Target, a DUF86 domain-containing protein from Hyphomicrobiales: MTAMKARRVRDYIEHIVAAIGRIESYVEGIDRAAFIKSSLVQDAVIRNFEIIGEAANKIRTVAPEFAQQQAHLRLELAYAMRNALTHGYDSVNLLTVWNTIHNDLPTMKQQMAEILRALKYDE

Starting design, a 63-residue minibinder: MSFKYDLTSNQVFFLFQLFENYEKNDKVDPELLELYKELKGKNPSEEDLREFVEKFIEILIKQ

The site centres on two helical stretches of the target and the loop between them. The first offers nonpolar Leu77, Ala80, Met81 and Ala84, followed by His87 and Gly88. The loop carries Asp90 and Ser91, and the second stretch presents polar Thr96, Asn99 and Thr100. The binder meets this surface with helices 1 and 3 and nearby loops.

All structures and outcomes here are computed, and none rests on a measurement. Each variant makes substitutions in the binder and is compared with the parent sequence, the best design up to that point.

## Variant 1

Leu15, in helix 1, rests against target Met81. What is the likely effect of Leu15Tyr?

Prediction: Likely no real change, so the parent sequence stays. Tyr15 touches target Ala80, Met81 and Ala84 and hydrogen-bonds to the backbone of Leu77 and Met81, while other contacts shift. The cost of burying a hydroxyl may offset the wider coverage.

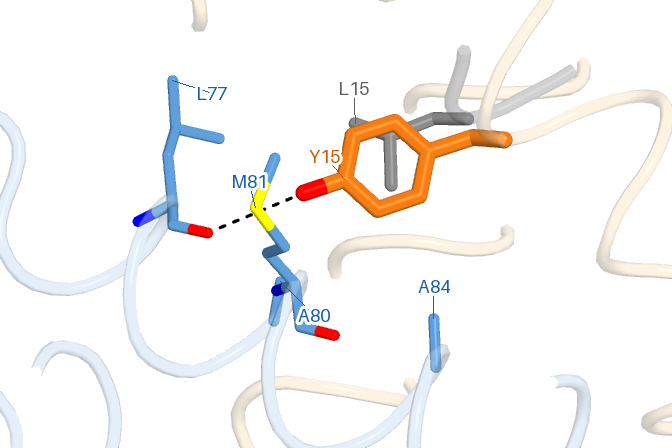
Leu15Tyr beside target Leu77, Ala80, Met81 and Ala84, with the old side chain gray, the new one orange and target residues blue. The close-ups each come from a single predicted structure, whose polar contacts are dashed; the discussion ignores those that don't recur across predictions.

## Variant 2

In helix 1, Asn10 and Gln11 hydrogen-bond to target Thr100 and Arg74 respectively, and Asn21 touches target Gly88. Leu60, in helix 3, covers target Ala80, Asn83 and Ala84. If we introduce Asn10His, Gln11Trp, Asn21Tyr and Leu60Phe, should we expect the binder to improve?

Prediction: No, expect a decline. The variant cannot be placed reliably on the target. Four larger side chains may crowd the interface, but their effects cannot be separated.

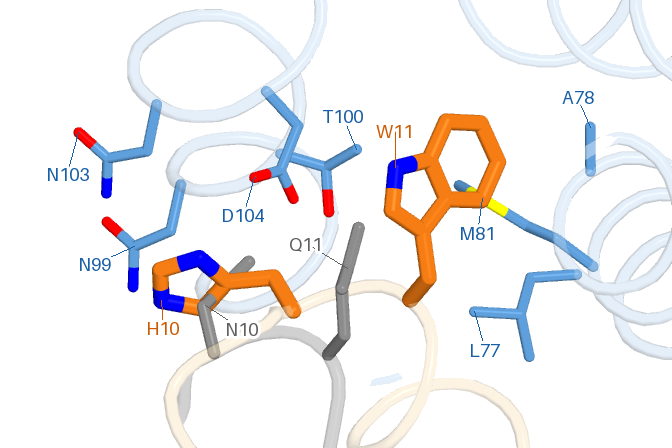
Gln11Trp and Asn10His near target Leu77, Met81, Thr100 and Asp104.

## Variant 3

The backbone of loop residue Asp6 hydrogen-bonds to target Arg74, and Asn10 contacts target Thr96, Asn99 and Thr100. Phe14, in helix 1, lies against target Met81, Val92, Thr96 and Val97, while Glu38, in helix 2, makes no lasting contact. Does binding rise after Asp6Gly, Asn10Ser, Phe14Ile and Glu38Ser?

Prediction: No, predicted binding falls, and the new contacts are uncertain. Losing the broad Phe14 ring is one plausible cause among several.

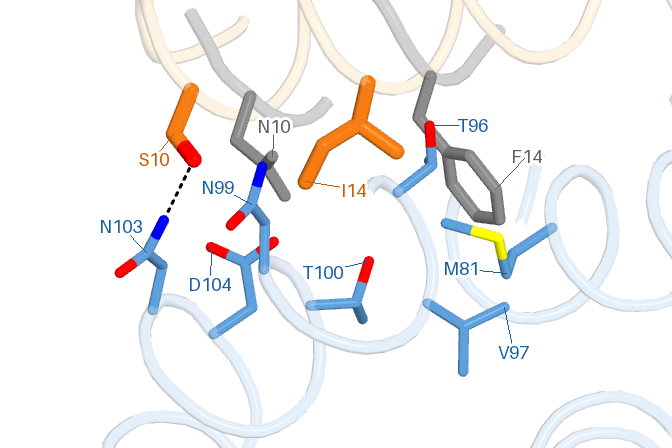
Phe14Ile and Asn10Ser near target Met81, Thr96, Val97 and Thr100.

## Variant 4

Gln11 contacts target Arg74 and Asp104, while Lys24, also in helix 1, has no consistent partner. In helix 3, Leu60 covers target Ala80, Asn83 and Ala84, and Ile61 touches target Glu76. What is the likely effect of Gln11Asn, Lys24Tyr, Leu60Tyr and Ile61Met?

Prediction: Likely a loss in binding. No dependable bound structure emerges. Altering two neighbours may disturb the fit of helix 3, though no single substitution can be blamed.

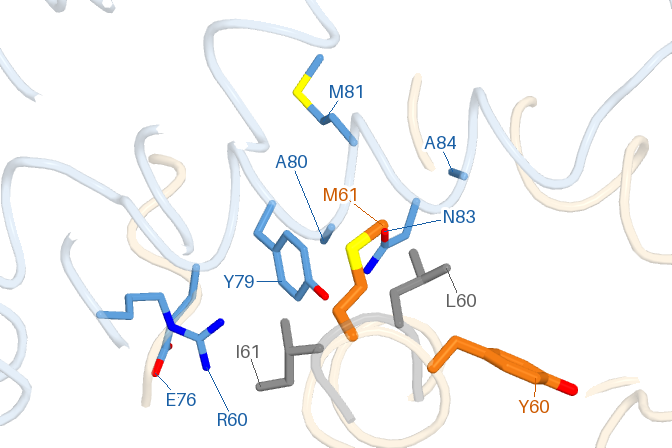
Ile61Met and Leu60Tyr, laid onto the parent sequence's pose, near target Glu76, Ala80, Asn83 and Ala84.

## Variant 5

Besides covering target Ala80, Asn83 and Ala84, Leu60 hydrogen-bonds to that asparagine through its backbone. Should we expect an improvement from Leu60Thr alone?

Prediction: No, a decline is expected, and the binder's position is uncertain. Threonine is shorter, more polar and less favorable in a helix, so it probably covers the alanines less well.

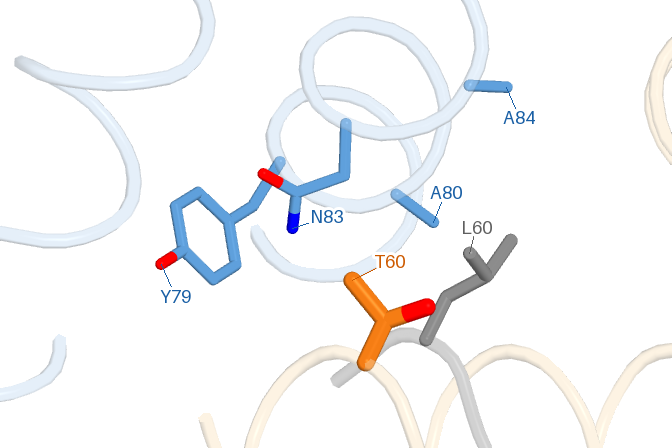
Leu60Thr beside target Tyr79, Ala80, Asn83 and Ala84.

## Variant 6

Leu7, in the loop before helix 1, leans on target Leu77. Does binding rise after Leu7Glu?

Prediction: No, it is predicted to fall. There is no trustworthy pose to inspect, but a carboxylate prefers water and is probably a poor partner for the target's nonpolar leucine.

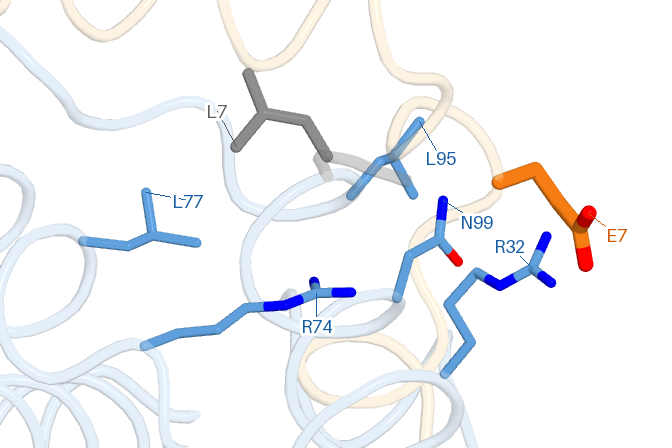
Leu7Glu, laid onto the parent sequence's pose, near target Arg74 and Leu77.

## Variant 7

Along helix 1, Asn10 hydrogen-bonds to target Thr100, Leu18 touches target Ala84 and Tyr22 meets target His87. Leu60 covers target Ala80, Asn83 and Ala84. What is the likely effect of Asn10Tyr, Leu18Met, Tyr22Thr and Leu60Asp?

Prediction: Likely weaker binding, with no well-defined complex. A charge facing the target's alanines could be costly, but three other contact residues change at the same time.

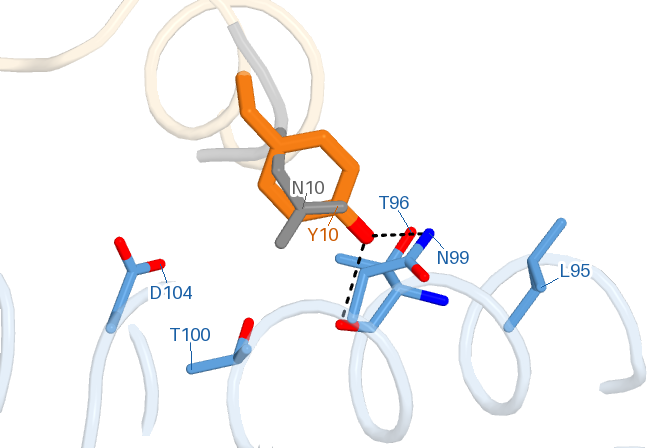
Asn10Tyr near target Thr96, Asn99 and Thr100.

## Variant 8

Leu18 sits against the small side chain of target Ala84. If we introduce Leu18Tyr, should we expect the binder to improve?

Prediction: No, expect it to do worse. The new contacts cannot be assigned with confidence. A rigid ring with a polar tip may not fit the space that leucine occupies.

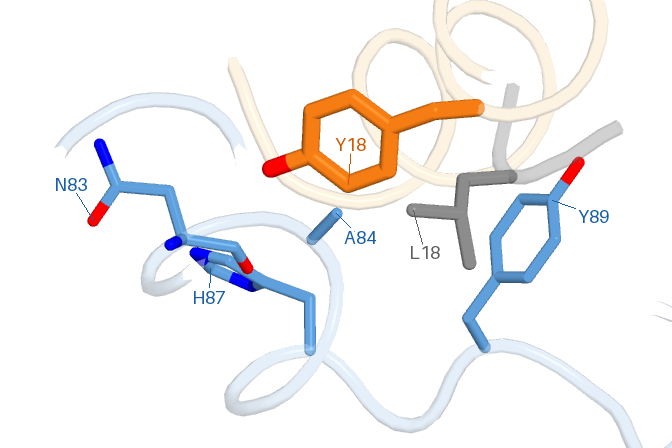
Leu18Tyr near target Asn83, Ala84, His87 and Tyr89.

## Variant 9

The parent sequence is still the starting design, with Leu15 against target Met81. Does binding rise after Leu15Phe?

Prediction: Yes, predicted binding rises greatly, and this variant becomes the parent sequence. Phe15 spreads across target Ala80, Met81 and Ala84. Among other shifts, binder Asn10 gains a hydrogen bond to target Asn99 and binder Gln17 loses one to target Thr96. Tyrosine reaches the same patch without benefit, which suggests that this nonpolar surface rewards a ring that brings no hydroxyl.

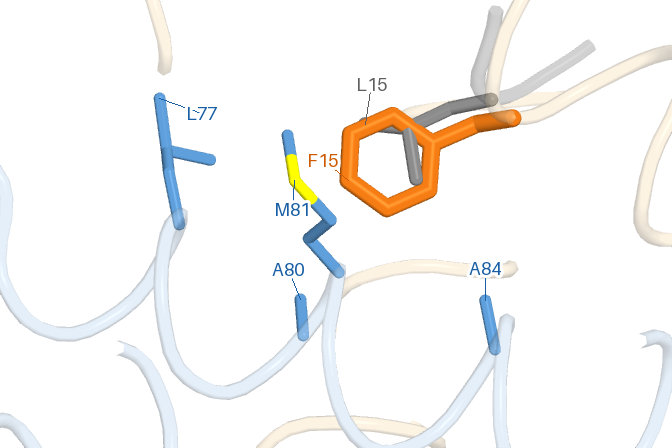
Leu15Phe beside target Leu77, Ala80, Met81 and Ala84.

## Variant 10

Asn21 now touches target Gly88 and Ser91 and hydrogen-bonds to their backbone. What is the likely effect of Asn21Gly?

Prediction: Likely a large gain in binding, and the substitution is carried forward. The backbones of binder Gly21 and Leu18 both hydrogen-bond to target Ser91. Glycine usually destabilizes a helix, but here removing the side chain may let helix 1 settle closer to the target loop.

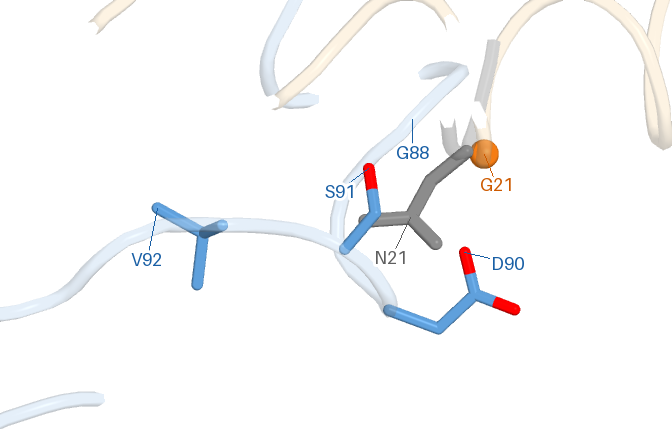
Asn21Gly beside target Gly88, Asp90, Ser91 and Val92.

## Variant 11

Ile61, near the end of helix 3, lies against target Glu76. Should we expect Ile61His to improve the binder?

Prediction: No, expect a steep decline. The complex is too uncertain for contacts to explain it. Isoleucine may suit the nonpolar stem of the glutamate, or support the binder's own fold, better than a polar ring does.

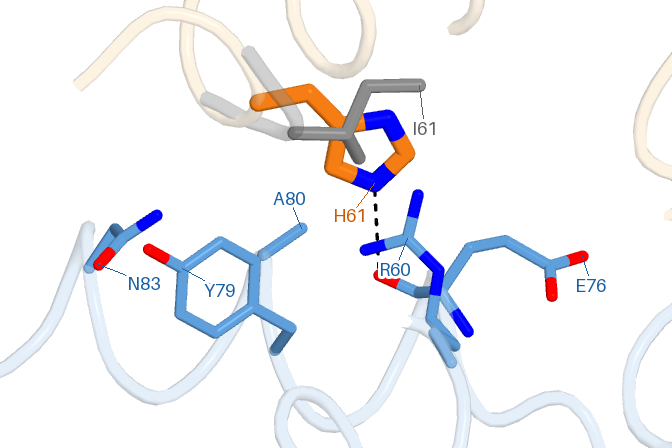
Ile61His near target Arg60, Glu76, Tyr79 and Ala80.

## Variant 12

The Asp6 backbone hydrogen-bonds to target Arg74. Asn25, ending helix 1, and Asp26, in the next loop, both hydrogen-bond to target His87. Asp48, in helix 3, has no regular target partner. Does binding rise after Asp6Gly, Asn25Lys, Asp26Lys and Asp48Glu?

Prediction: Yes, modelled binding rises, and all four substitutions join the parent sequence. Lys25 forms a salt bridge with target Asp90, Lys26 rests on target His87, Gly6 only grazes target Arg74, and Glu48 makes no lasting contact. More positive charge near the target's aspartate may help, but no substitution is isolated here.

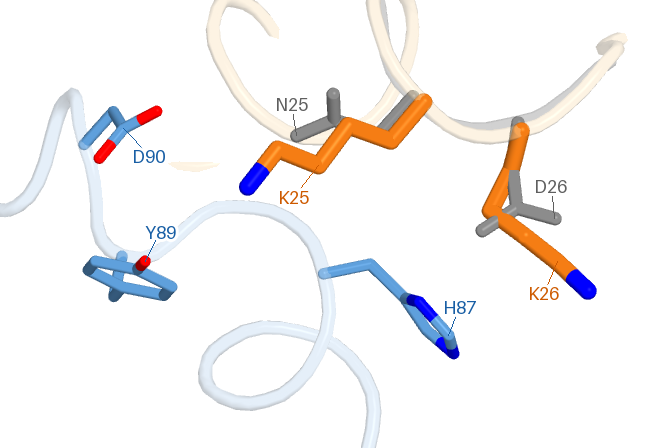
Asn25Lys and Asp26Lys beside target His87, Tyr89 and Asp90.

## Variant 13

Leu60 still covers target Ala80, Asn83 and Ala84. What is the likely effect of Leu60Phe on its own?

Prediction: Likely a large loss in binding. Phe60 keeps those contacts and reaches target His87. Elsewhere, binder Thr8 gains contact with target Asp104 and binder Phe14 with target Ala84, but binder Asn10 loses hydrogen bonds to target Thr96 and Asn99. The bulkier ring may shift the whole binder, so that added contacts come with a poorer fit.

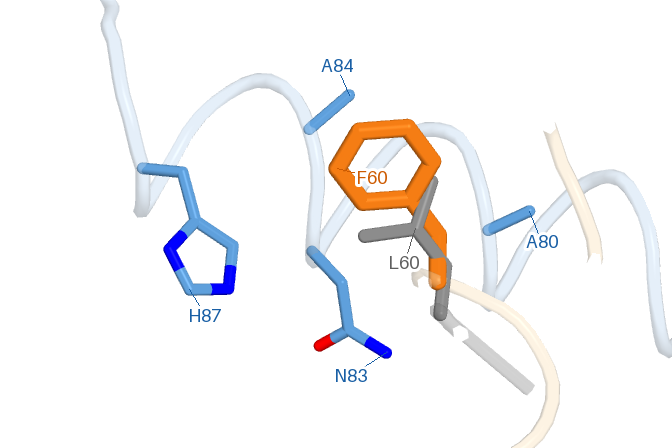
Leu60Phe beside target Ala80, Asn83, Ala84 and His87.

## Variant 14

Tyr5, in the opening loop, now hydrogen-bonds through its backbone to target Arg74. If we introduce Tyr5Phe, should we expect an improvement?

Prediction: No, expect no meaningful change, and Tyr5 stays. Phe5 keeps the backbone bond, so the hydroxyl seems dispensable. The salt bridge from binder Lys25 to target Asp90 also disappears, hinting that it is not essential.

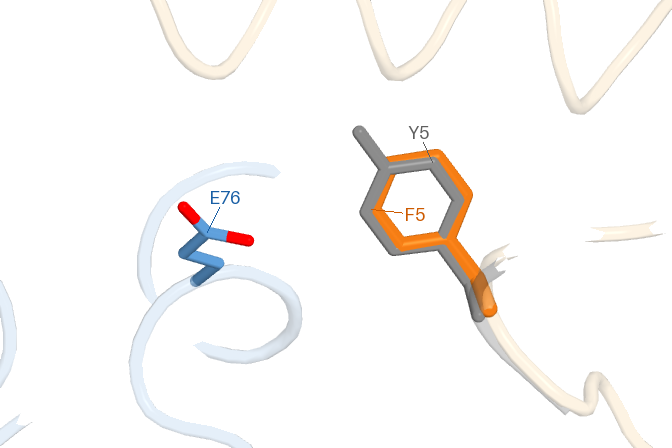
Tyr5Phe near target Glu76.

## Variant 15

Loop residue Lys26 rests on target His87. Does binding rise after Lys26Gln?

Prediction: No, computed binding stays flat, and the parent sequence keeps Lys26. Gln26 retains the contact and adds a hydrogen bond to the histidine. That bond may simply replace one with water, giving little net gain.

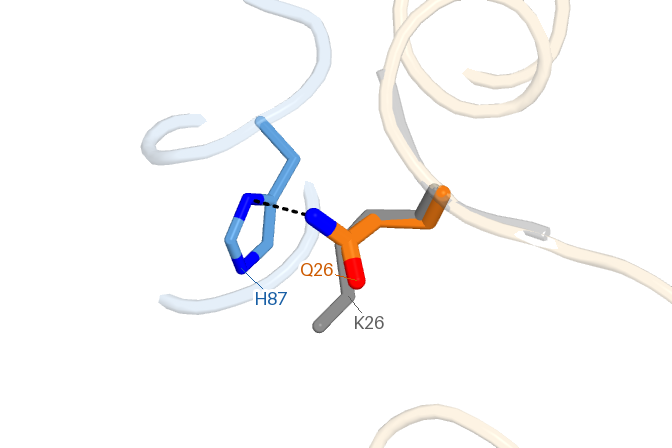
Lys26Gln beside target His87.

## Variant 16

Gln11 now only brushes target Arg74, Leu77 and Asp104. What is the likely effect of Gln11Asp?

Prediction: Likely little difference, and the substitution is not kept. Asp11 forms a salt bridge with target Arg74 but also lies close to the negative charge of target Asp104. Attraction and repulsion plausibly cancel.

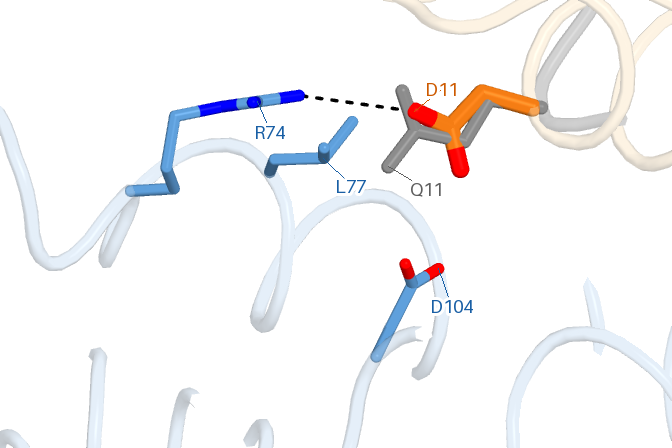
Gln11Asp near target Arg74, Leu77 and Asp104.

## Variant 17

Leu7 touches target Leu77. In helix 1, Glu20 meets target Ser91, Tyr22 lies on target His87 and Lys25 pairs with target Asp90. Should we expect Leu7Ile, Glu20Phe, Tyr22Asp and Lys25Tyr to improve the binder?

Prediction: No, expect a sharp decline, with no reliable bound arrangement. Removing the Tyr22 ring and the Lys25 charge may loosen this end of helix 1, though any of the four substitutions could contribute.

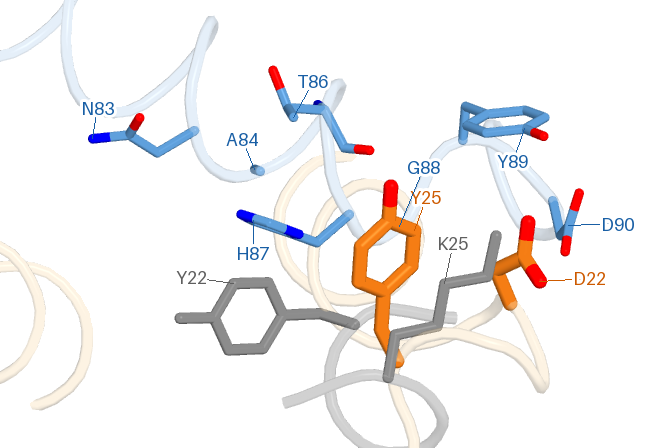
Lys25Tyr and Tyr22Asp, laid onto the parent sequence's pose, near target His87, Gly88 and Asp90.

## What this target wants

The best design is variant 12, which is predicted to bind far better than the start. It carries Asp6Gly, Leu15Phe, Asn21Gly, Asn25Lys, Asp26Lys and Asp48Glu, and its interface is modelled with confidence.

Final sequence: MSFKYGLTSNQVFFFFQLFEGYEKKKKVDPELLELYKELKGKNPSEEELREFVEKFIEILIKQ

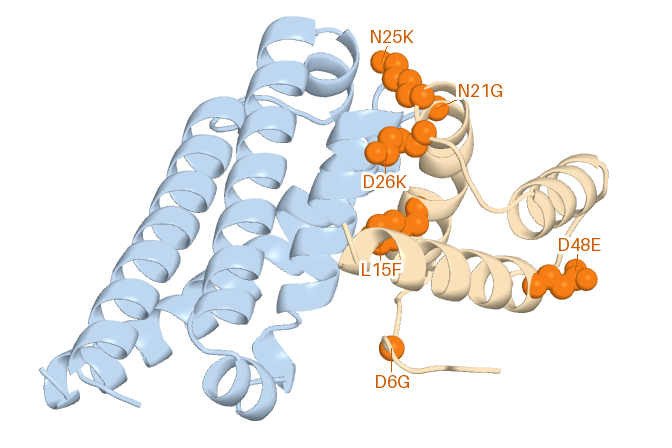
The whole final complex, with the target pale blue, the binder pale orange and side chains that differ from the start as orange spheres.

The predictions favor a closely fitted nonpolar core over target Leu77, Ala80, Met81, Ala84 and Leu85, supplied by binder Leu7, Phe14, Phe15, Leu18, Ile57 and Leu60. Size matters position by position: phenylalanine outperforms leucine and tyrosine at 15, whereas leucine does best of the residues tried at 7, 18 and 60. Next to this core, isoleucine is preferred to histidine at 61.

Against the target loop, the predictions favor glycine at binder position 21, whose backbone bonds to target Ser91. Binder Asn10 hydrogen-bonds to target Thr96, Asn99 and Thr100, and binder Tyr22 covers target His87, although neither is tested alone. Lysines at 25 and 26 belong to a favorable group of substitutions, with their individual value unproven.

The predictions argue against a negative charge at binder position 7, tyrosine at 18, threonine or phenylalanine at 60, and histidine at 61. Positions 5, 11 and 26 tolerate the single substitutions tried, but an added hydrogen bond or salt bridge at these edges brings no expected gain. The largest predicted gains appear to come from matching the target's shape.